# Tuning a helical minibinder against a homing endonuclease domain

This site mixes greasy leucine, methionine and tyrosine side chains with hydroxyl groups and charges of both signs. A binder has to cover the nonpolar surface without leaving buried polar groups short of partners. The target is a homing endonuclease LAGLIDADG domain-containing protein from Borreliaceae, and the 64-residue binder met its largely helical site with helices 1 and 3.

Target sequence: MLSINGVRLYSLKEFQNILEDSYNLSISKNTISKKSKILKCAIRVDNRPYLLEDFCTYFLMDFRRPKPITNSIKETIQLRIEQAKKIMNRKSTKHEIQIVSKPIGHIL

Starting binder: SPKVRALVESILEMIEYLPPSLQAEARRMLREAMQAGKNMVSALMRVDQEVHRMIFEYFRENRQ

In silico complex, binder last:
């Protein structure tokens, strides 16, 4: 997990672990990667894809009730990413990038 | 506005995954955000985040 100015970013592997450990949903990293490209929901840091934690809901919803992804969902994702990036880029922050190895599913 | 429409439609879609009592709470939050005037987009984004959290907690408590 990266933390940039309080924004928590999860690698595809960490995101896979959250889905499995917290929700008993086993999805391969390749499937997560492919769906993230369709949803355009990854944030790239050092040319690596990361996901916000609450984007797990889009994968859980798809598992429970497979449906075509709507434009309203795609647009909302972009608004959420825009908001996250704005926070990550604030100049007054003293936050540093942190790599956290502990699972997050128990917190928030 | 396109942002408002996208947020409202997305929230309504996600609400359907909640049990009736949580749906009622989420719909109340949505109605209040729709009354926020010029802060409506920010208020709707907060409702979106809260509905995500409600879905998280519900699915975690009902992992079966």

All structures and binding changes described here are computational predictions, not experimental observations. Each mutant was made from the parent, the best design so far, and compared with it.

## R53E/F59D/R63V

The predicted verdict on R53E/F59D/R63V was greatly reduced binding. In helix 3, F59 had rested against target Y23, L60 and R64. Aspartate formed a salt bridge with target R64 but lost Y23, while V63 gave up a hydrogen bond to the target's D21 backbone. Binder position 53 had no stable contact either way. The new charge pair may have been poor compensation for an aromatic ring.

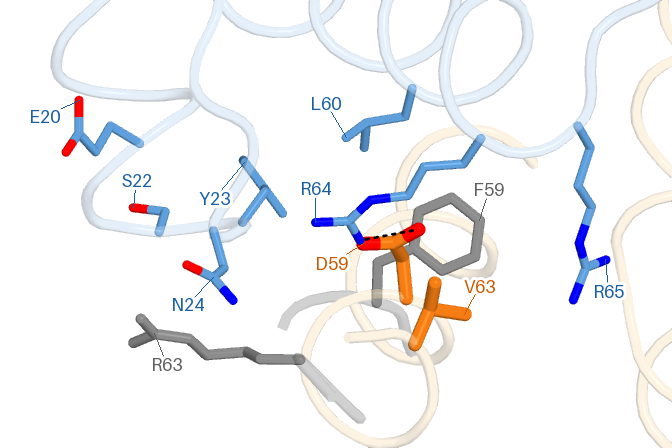
F59D and R63V, with old side chains in gray, new ones in orange, and target residues including Y23, L60 and R64 in blue. The close-ups each come from a single predicted structure, whose polar contacts are dashed; a bond that most other predictions lack is treated as absent in the text.

## P2R/D48N

P2R/D48N in the binder was predicted to bind better than the parent. At the start of helix 1, arginine turned a glancing contact with target E75 into a salt bridge. In helix 3, N48 surrendered a salt bridge to target R80 and only grazed T76. The trade appeared favorable, though neither substitution was tested alone. Both were carried forward.

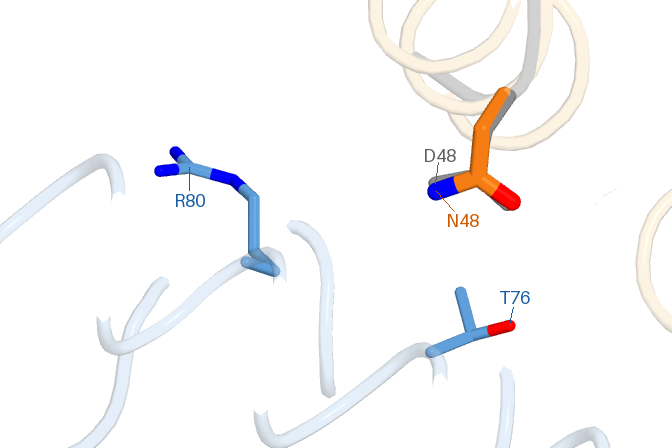
D48N beside target T76 and R80.

## R2A/M14G

Following R2A/M14G, the binder was expected to hold the target far less tightly. A2 lost the salt bridge to target E75, and G14 lost the packing on target M61. Binder H52 also shed its hydrogen bonds to target D54 and T57. Besides removing a side chain, glycine may have destabilized helix 1.

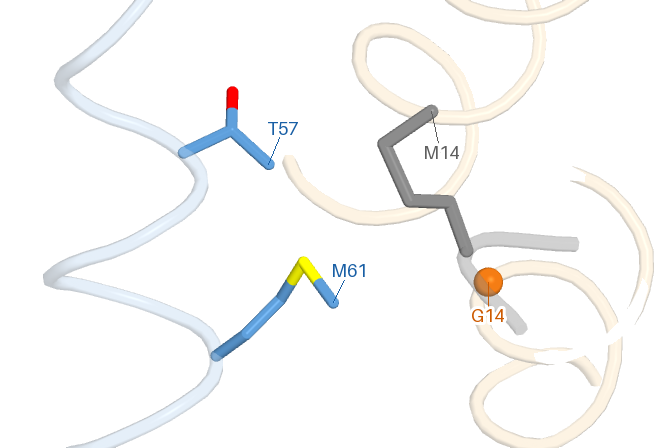
M14G beside target T57 and M61.

## M14W/F56V/R63A

M14W/F56V/R63A was flagged in the prediction as probably much looser than the parent. W14 kept target M61 and added Y58, but A63 lost target D21 and Y23. In helix 3, F56 had spanned target Y23, D54, C56, T57 and L60, and the shorter valine missed D54 and C56. These losses may have outweighed any benefit from tryptophan.

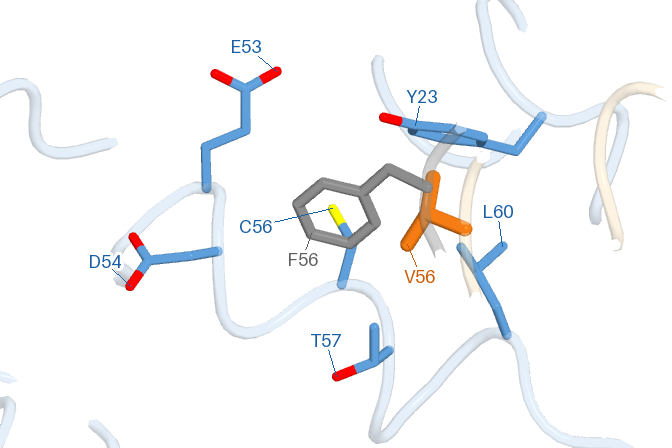
F56V among target Y23, D54, C56, T57 and L60.

## L7W/F56I

For L7W/F56I, the computed verdict was sharply reduced binding. W7 in helix 1 kept target L79 and added T76, but binder A6 lost its hydrogen bond to T76 and binder M45 lost L79, suggesting crowding. I56 retained only target Y23 and T57, so either substitution could have been costly.

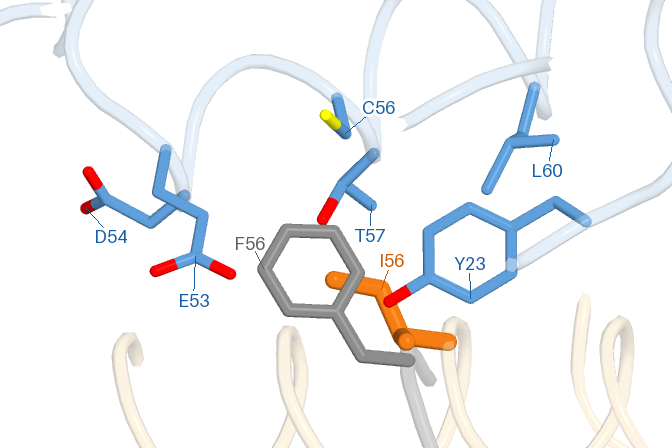
F56I among target Y23, D54, C56, T57 and L60.

## H52N/F56W

H52N/F56W was modelled as likely a poorer binder than the parent. N52 in helix 3 preserved hydrogen bonds to the target's D54 backbone and T57 but lost Y58. W56 touched only target Y23 and E53, perhaps because its larger ring could not settle where phenylalanine had.

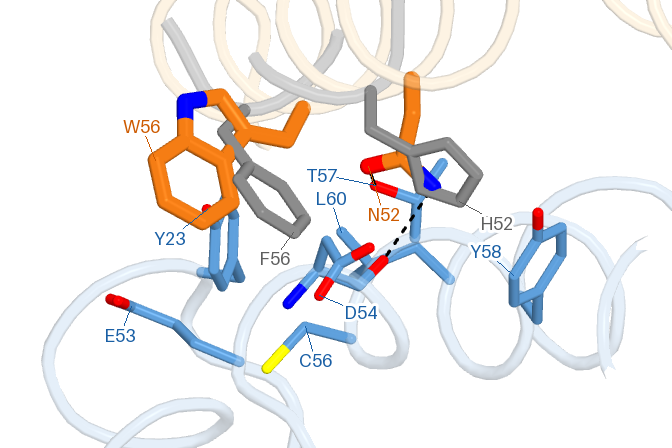
H52N and F56W with target Y23, E53, D54, T57 and Y58.

## S10Q/M14F/R53S

After S10Q/M14F/R53S, predicted binding was far weaker. The mutant could not be placed reliably on the target, so its contacts are unknown. In the parent, S10 and M14 of helix 1 lay against target T76 and M61 respectively, while R53 only brushed target L108. Extra bulk on helix 1 may have prevented a close approach.

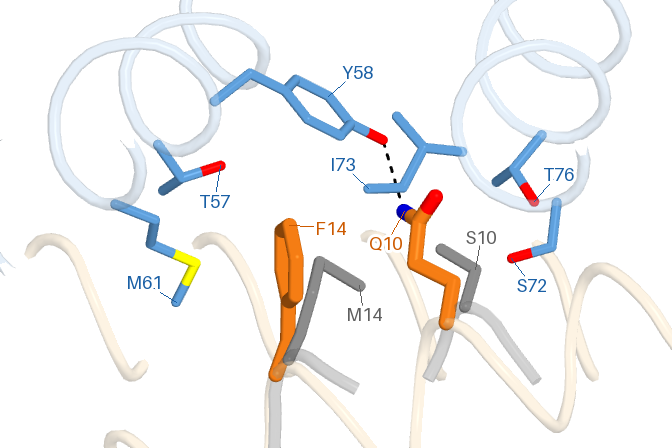
S10Q and M14F with target M61, S72, I73 and T76.

## R2A/E9R

The prediction flagged R2A/E9R as probably looser than the parent. A2 again lost the salt bridge to target E75, and R9, also in helix 1, lost glutamate's hydrogen bond to target S72. A new salt bridge between binder E16 and target K67 apparently did not make up the difference.

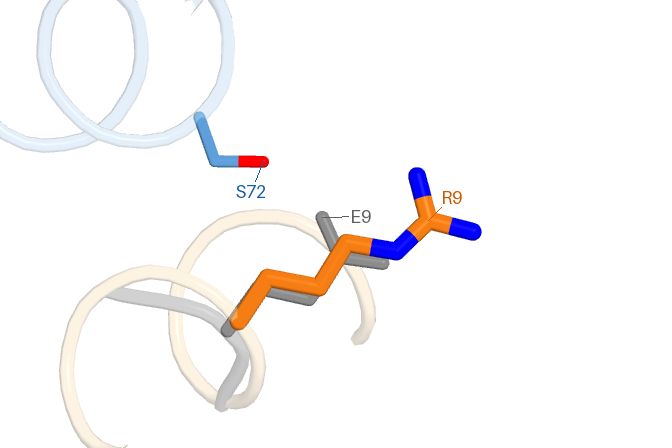
E9R beside target S72.

## E9D/R53P/F56I

The verdict on E9D/R53P/F56I was reduced predicted binding. The shorter D9 no longer hydrogen-bonded to target S72, and I56 kept only target Y23 and L60. P53 made no lasting contact and, lacking a backbone amide hydrogen, may have strained helix 3.

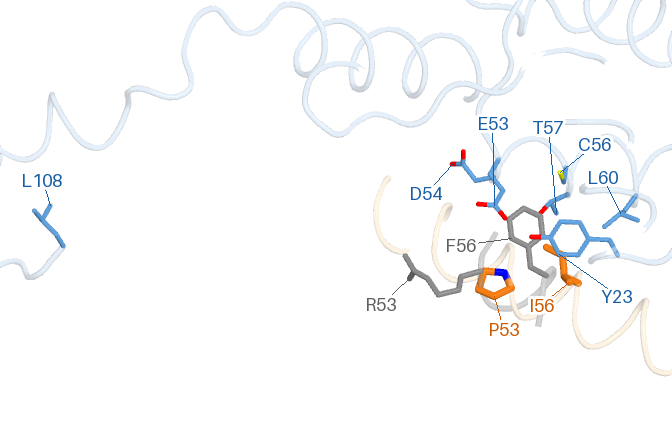
R53P and F56I with target Y23, C56, L60 and L108.

## S10Y/R60M

S10Y/R60M in the binder gave a far poorer predicted partner than the parent. No trustworthy bound arrangement emerged. R60 in helix 3 had leaned on target Y23 and hydrogen-bonded to the G105 backbone, a bond that methionine's side chain cannot donate. Tyrosine may also have been too large for serine's place against target T76.

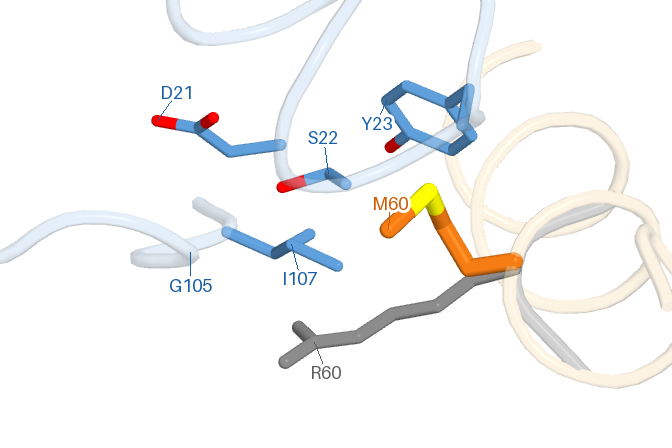
R60M laid onto the parent's pose, near target Y23 and G105.

## Q49H/F56Y/Q64Y

Following Q49H/F56Y/Q64Y, the binder was predicted to bind less tightly. H49 in helix 3 lost both packing and a hydrogen bond with target R80, and the terminal Y64 lost a faint contact with target N24. Y56 kept only target Y23, suggesting that the added hydroxyl was hard to accommodate.

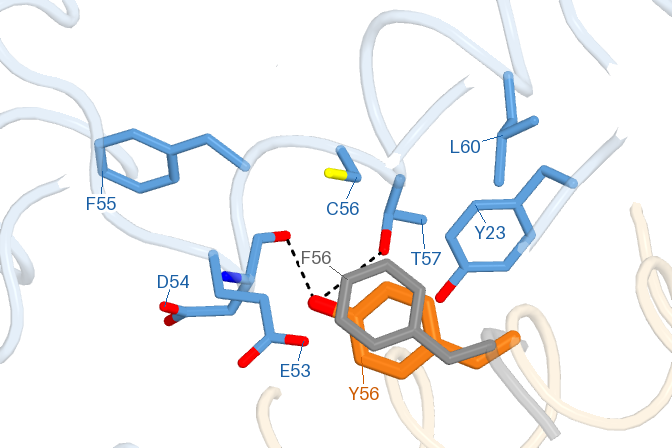
F56Y among target Y23, D54, C56, T57 and L60.

## H52D

H52D was flagged as far looser than the parent in predicted binding, and its placement on the target was uncertain. Histidine had packed against and hydrogen-bonded with target D54, T57 and Y58. Aspartate is shorter and would bring a negative charge near target D54, a plausible reason why this substitution alone cost so much.

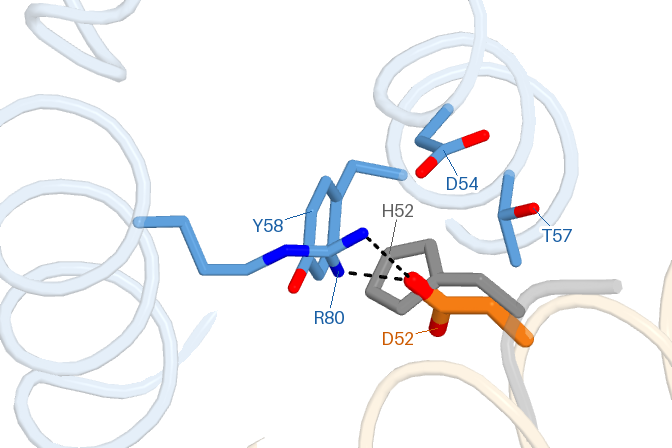
H52D with target D54, T57, Y58 and R80.

## R63P

The computed verdict on R63P was improved binding. In the binder's terminal loop, proline gave up contacts with target D21 and Y23 and merely skimmed R64, while binder F59 gained target M61. The contacts do not clearly explain the gain, though proline may have steadied the loop. This mutant became the parent.

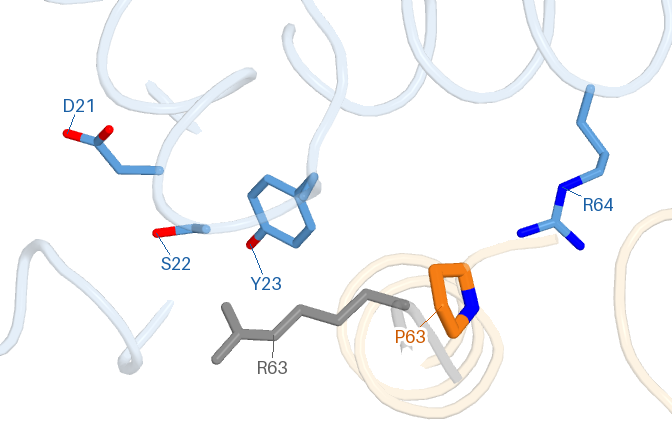
R63P near target D21, S22, Y23 and R64.

## Q35A/H52N/F56L

Q35A/H52N/F56L was modelled as likely on par with the parent. Position 35 in helix 2 had no stable target contact. N52 again lost target Y58 but kept its bonds to D54 and T57. L56 held target Y23, C56 and T57, and binder R60 gained a hydrogen bond to Y23. Since H52N had fared worse alongside F56W, leucine seemed the easier fit. These substitutions were not adopted.

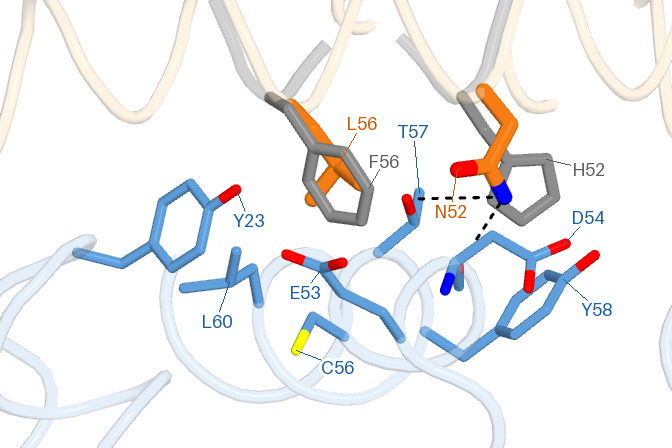
H52N and F56L with target Y23, D54, C56, T57 and Y58.

## I11T/I55V/F56L

With I11T/I55V/F56L, the binder was expected to bind more tightly. L56 covered target Y23, D54, C56 and T57 while releasing E53 and L60, and its neighbor V55 kept target T57. Position 11 in helix 1 made no steady contact, yet binder S10 gained target S72 and I73, and binder R2 added packing on target E75. The smaller side chains may together have let the helices settle closer. All three were carried forward.

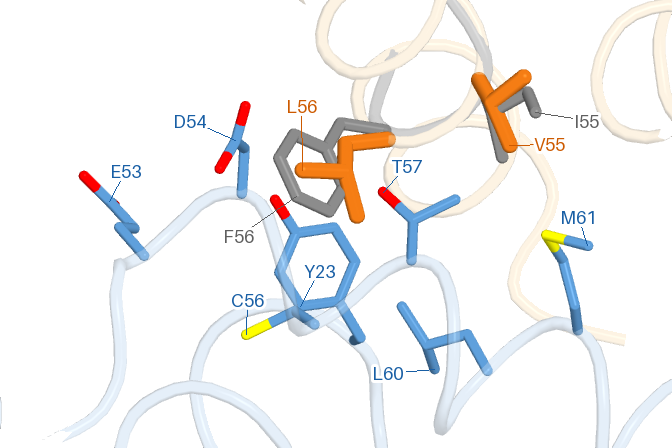
I55V and F56L with target Y23, D54, C56 and T57.

## S10M

The prediction flagged S10M as probably much looser than the parent. Methionine reached target Y58 and M61 but lost S72 and serine's hydrogen bond to T76. Nearby, binder E13 lost target I73, M14 lost target T57, and Y17 lost its bond to the target's R65 backbone. Although E13 gained a salt bridge to target K67, the longer side chain seemed to unseat helix 1.

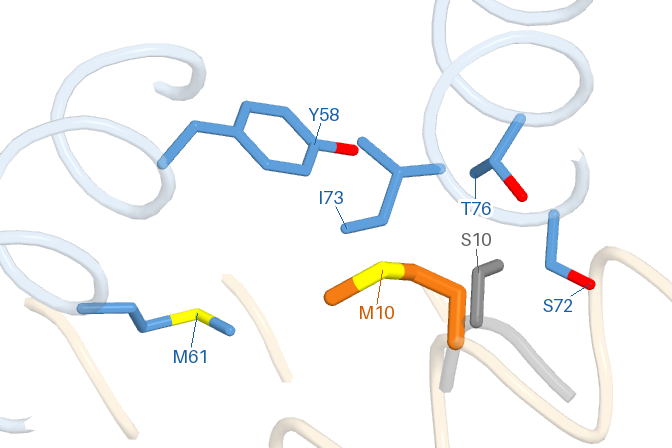
S10M among target Y58, M61, S72, I73 and T76.

## Q64R

The predicted verdict on Q64R was essentially unchanged binding. Whether glutamine or arginine, the binder's last residue only brushed the target's R64, so the added charge probably stayed in solvent. The parent was retained.

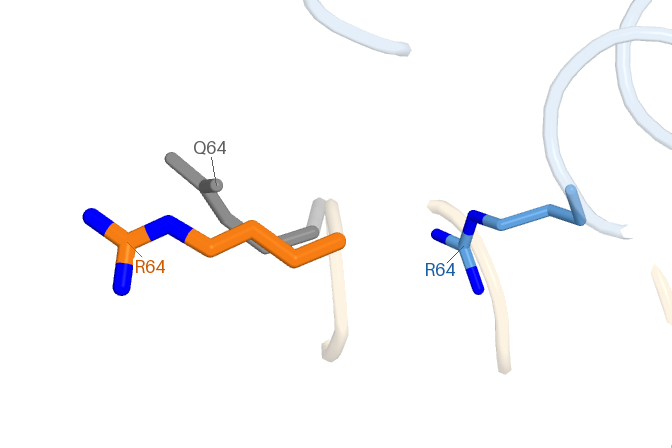
Binder substitution Q64R beside target R64.

## The resulting design

The best design carried P2R/I11T/D48N/I55V/F56L/R63P. It was predicted to bind far better than the starting binder, with a confidently modelled interface.

Final sequence: SRKVRALVESTLEMIEYLPPSLQAEARRMLREAMQAGKNMVSALMRVNQEVHRMVLEYFRENPQ

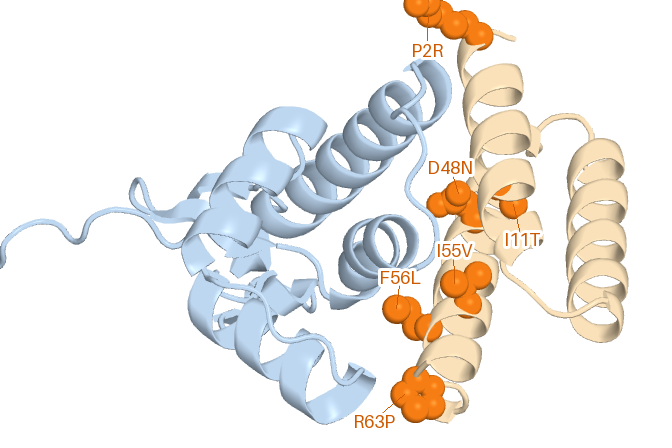
The final complex, with the target in pale blue, the binder in pale orange, and side chains that differ from the start as orange spheres.

## What this target wants from a binder

On helix 1, the predictions favored arginine at position 2 to pair with target E75, glutamate at 9 to reach target S72, and a small serine at 10 against target S72, I73 and T76. Binder M14 and Y17 covered target M61, while K3 and L7 lay against target L79.

On helix 3, they favored histidine at 52 for hydrogen bonds to target D54, T57 and Y58, although asparagine was tolerated in one combination. Position 56 suited leucine or phenylalanine, the only residues tried there that contacted target C56. Binder M45 and Q49 engaged target R80 and Q83, and the aromatic F59 covered target L60, M61 and R64. In the loop beyond, proline was preferred to arginine at 63.

The clearest things to avoid were bulk at binder position 10 and aspartate at 52. The predictions also disfavored mutants with β-branched residues or larger aromatics at 56, glycine or aromatics at 14, or aspartate at 59, though these always came with other substitutions. Overall, they favored side chains sized to preserve their neighbors' contacts over larger ones that simply reached more of the target.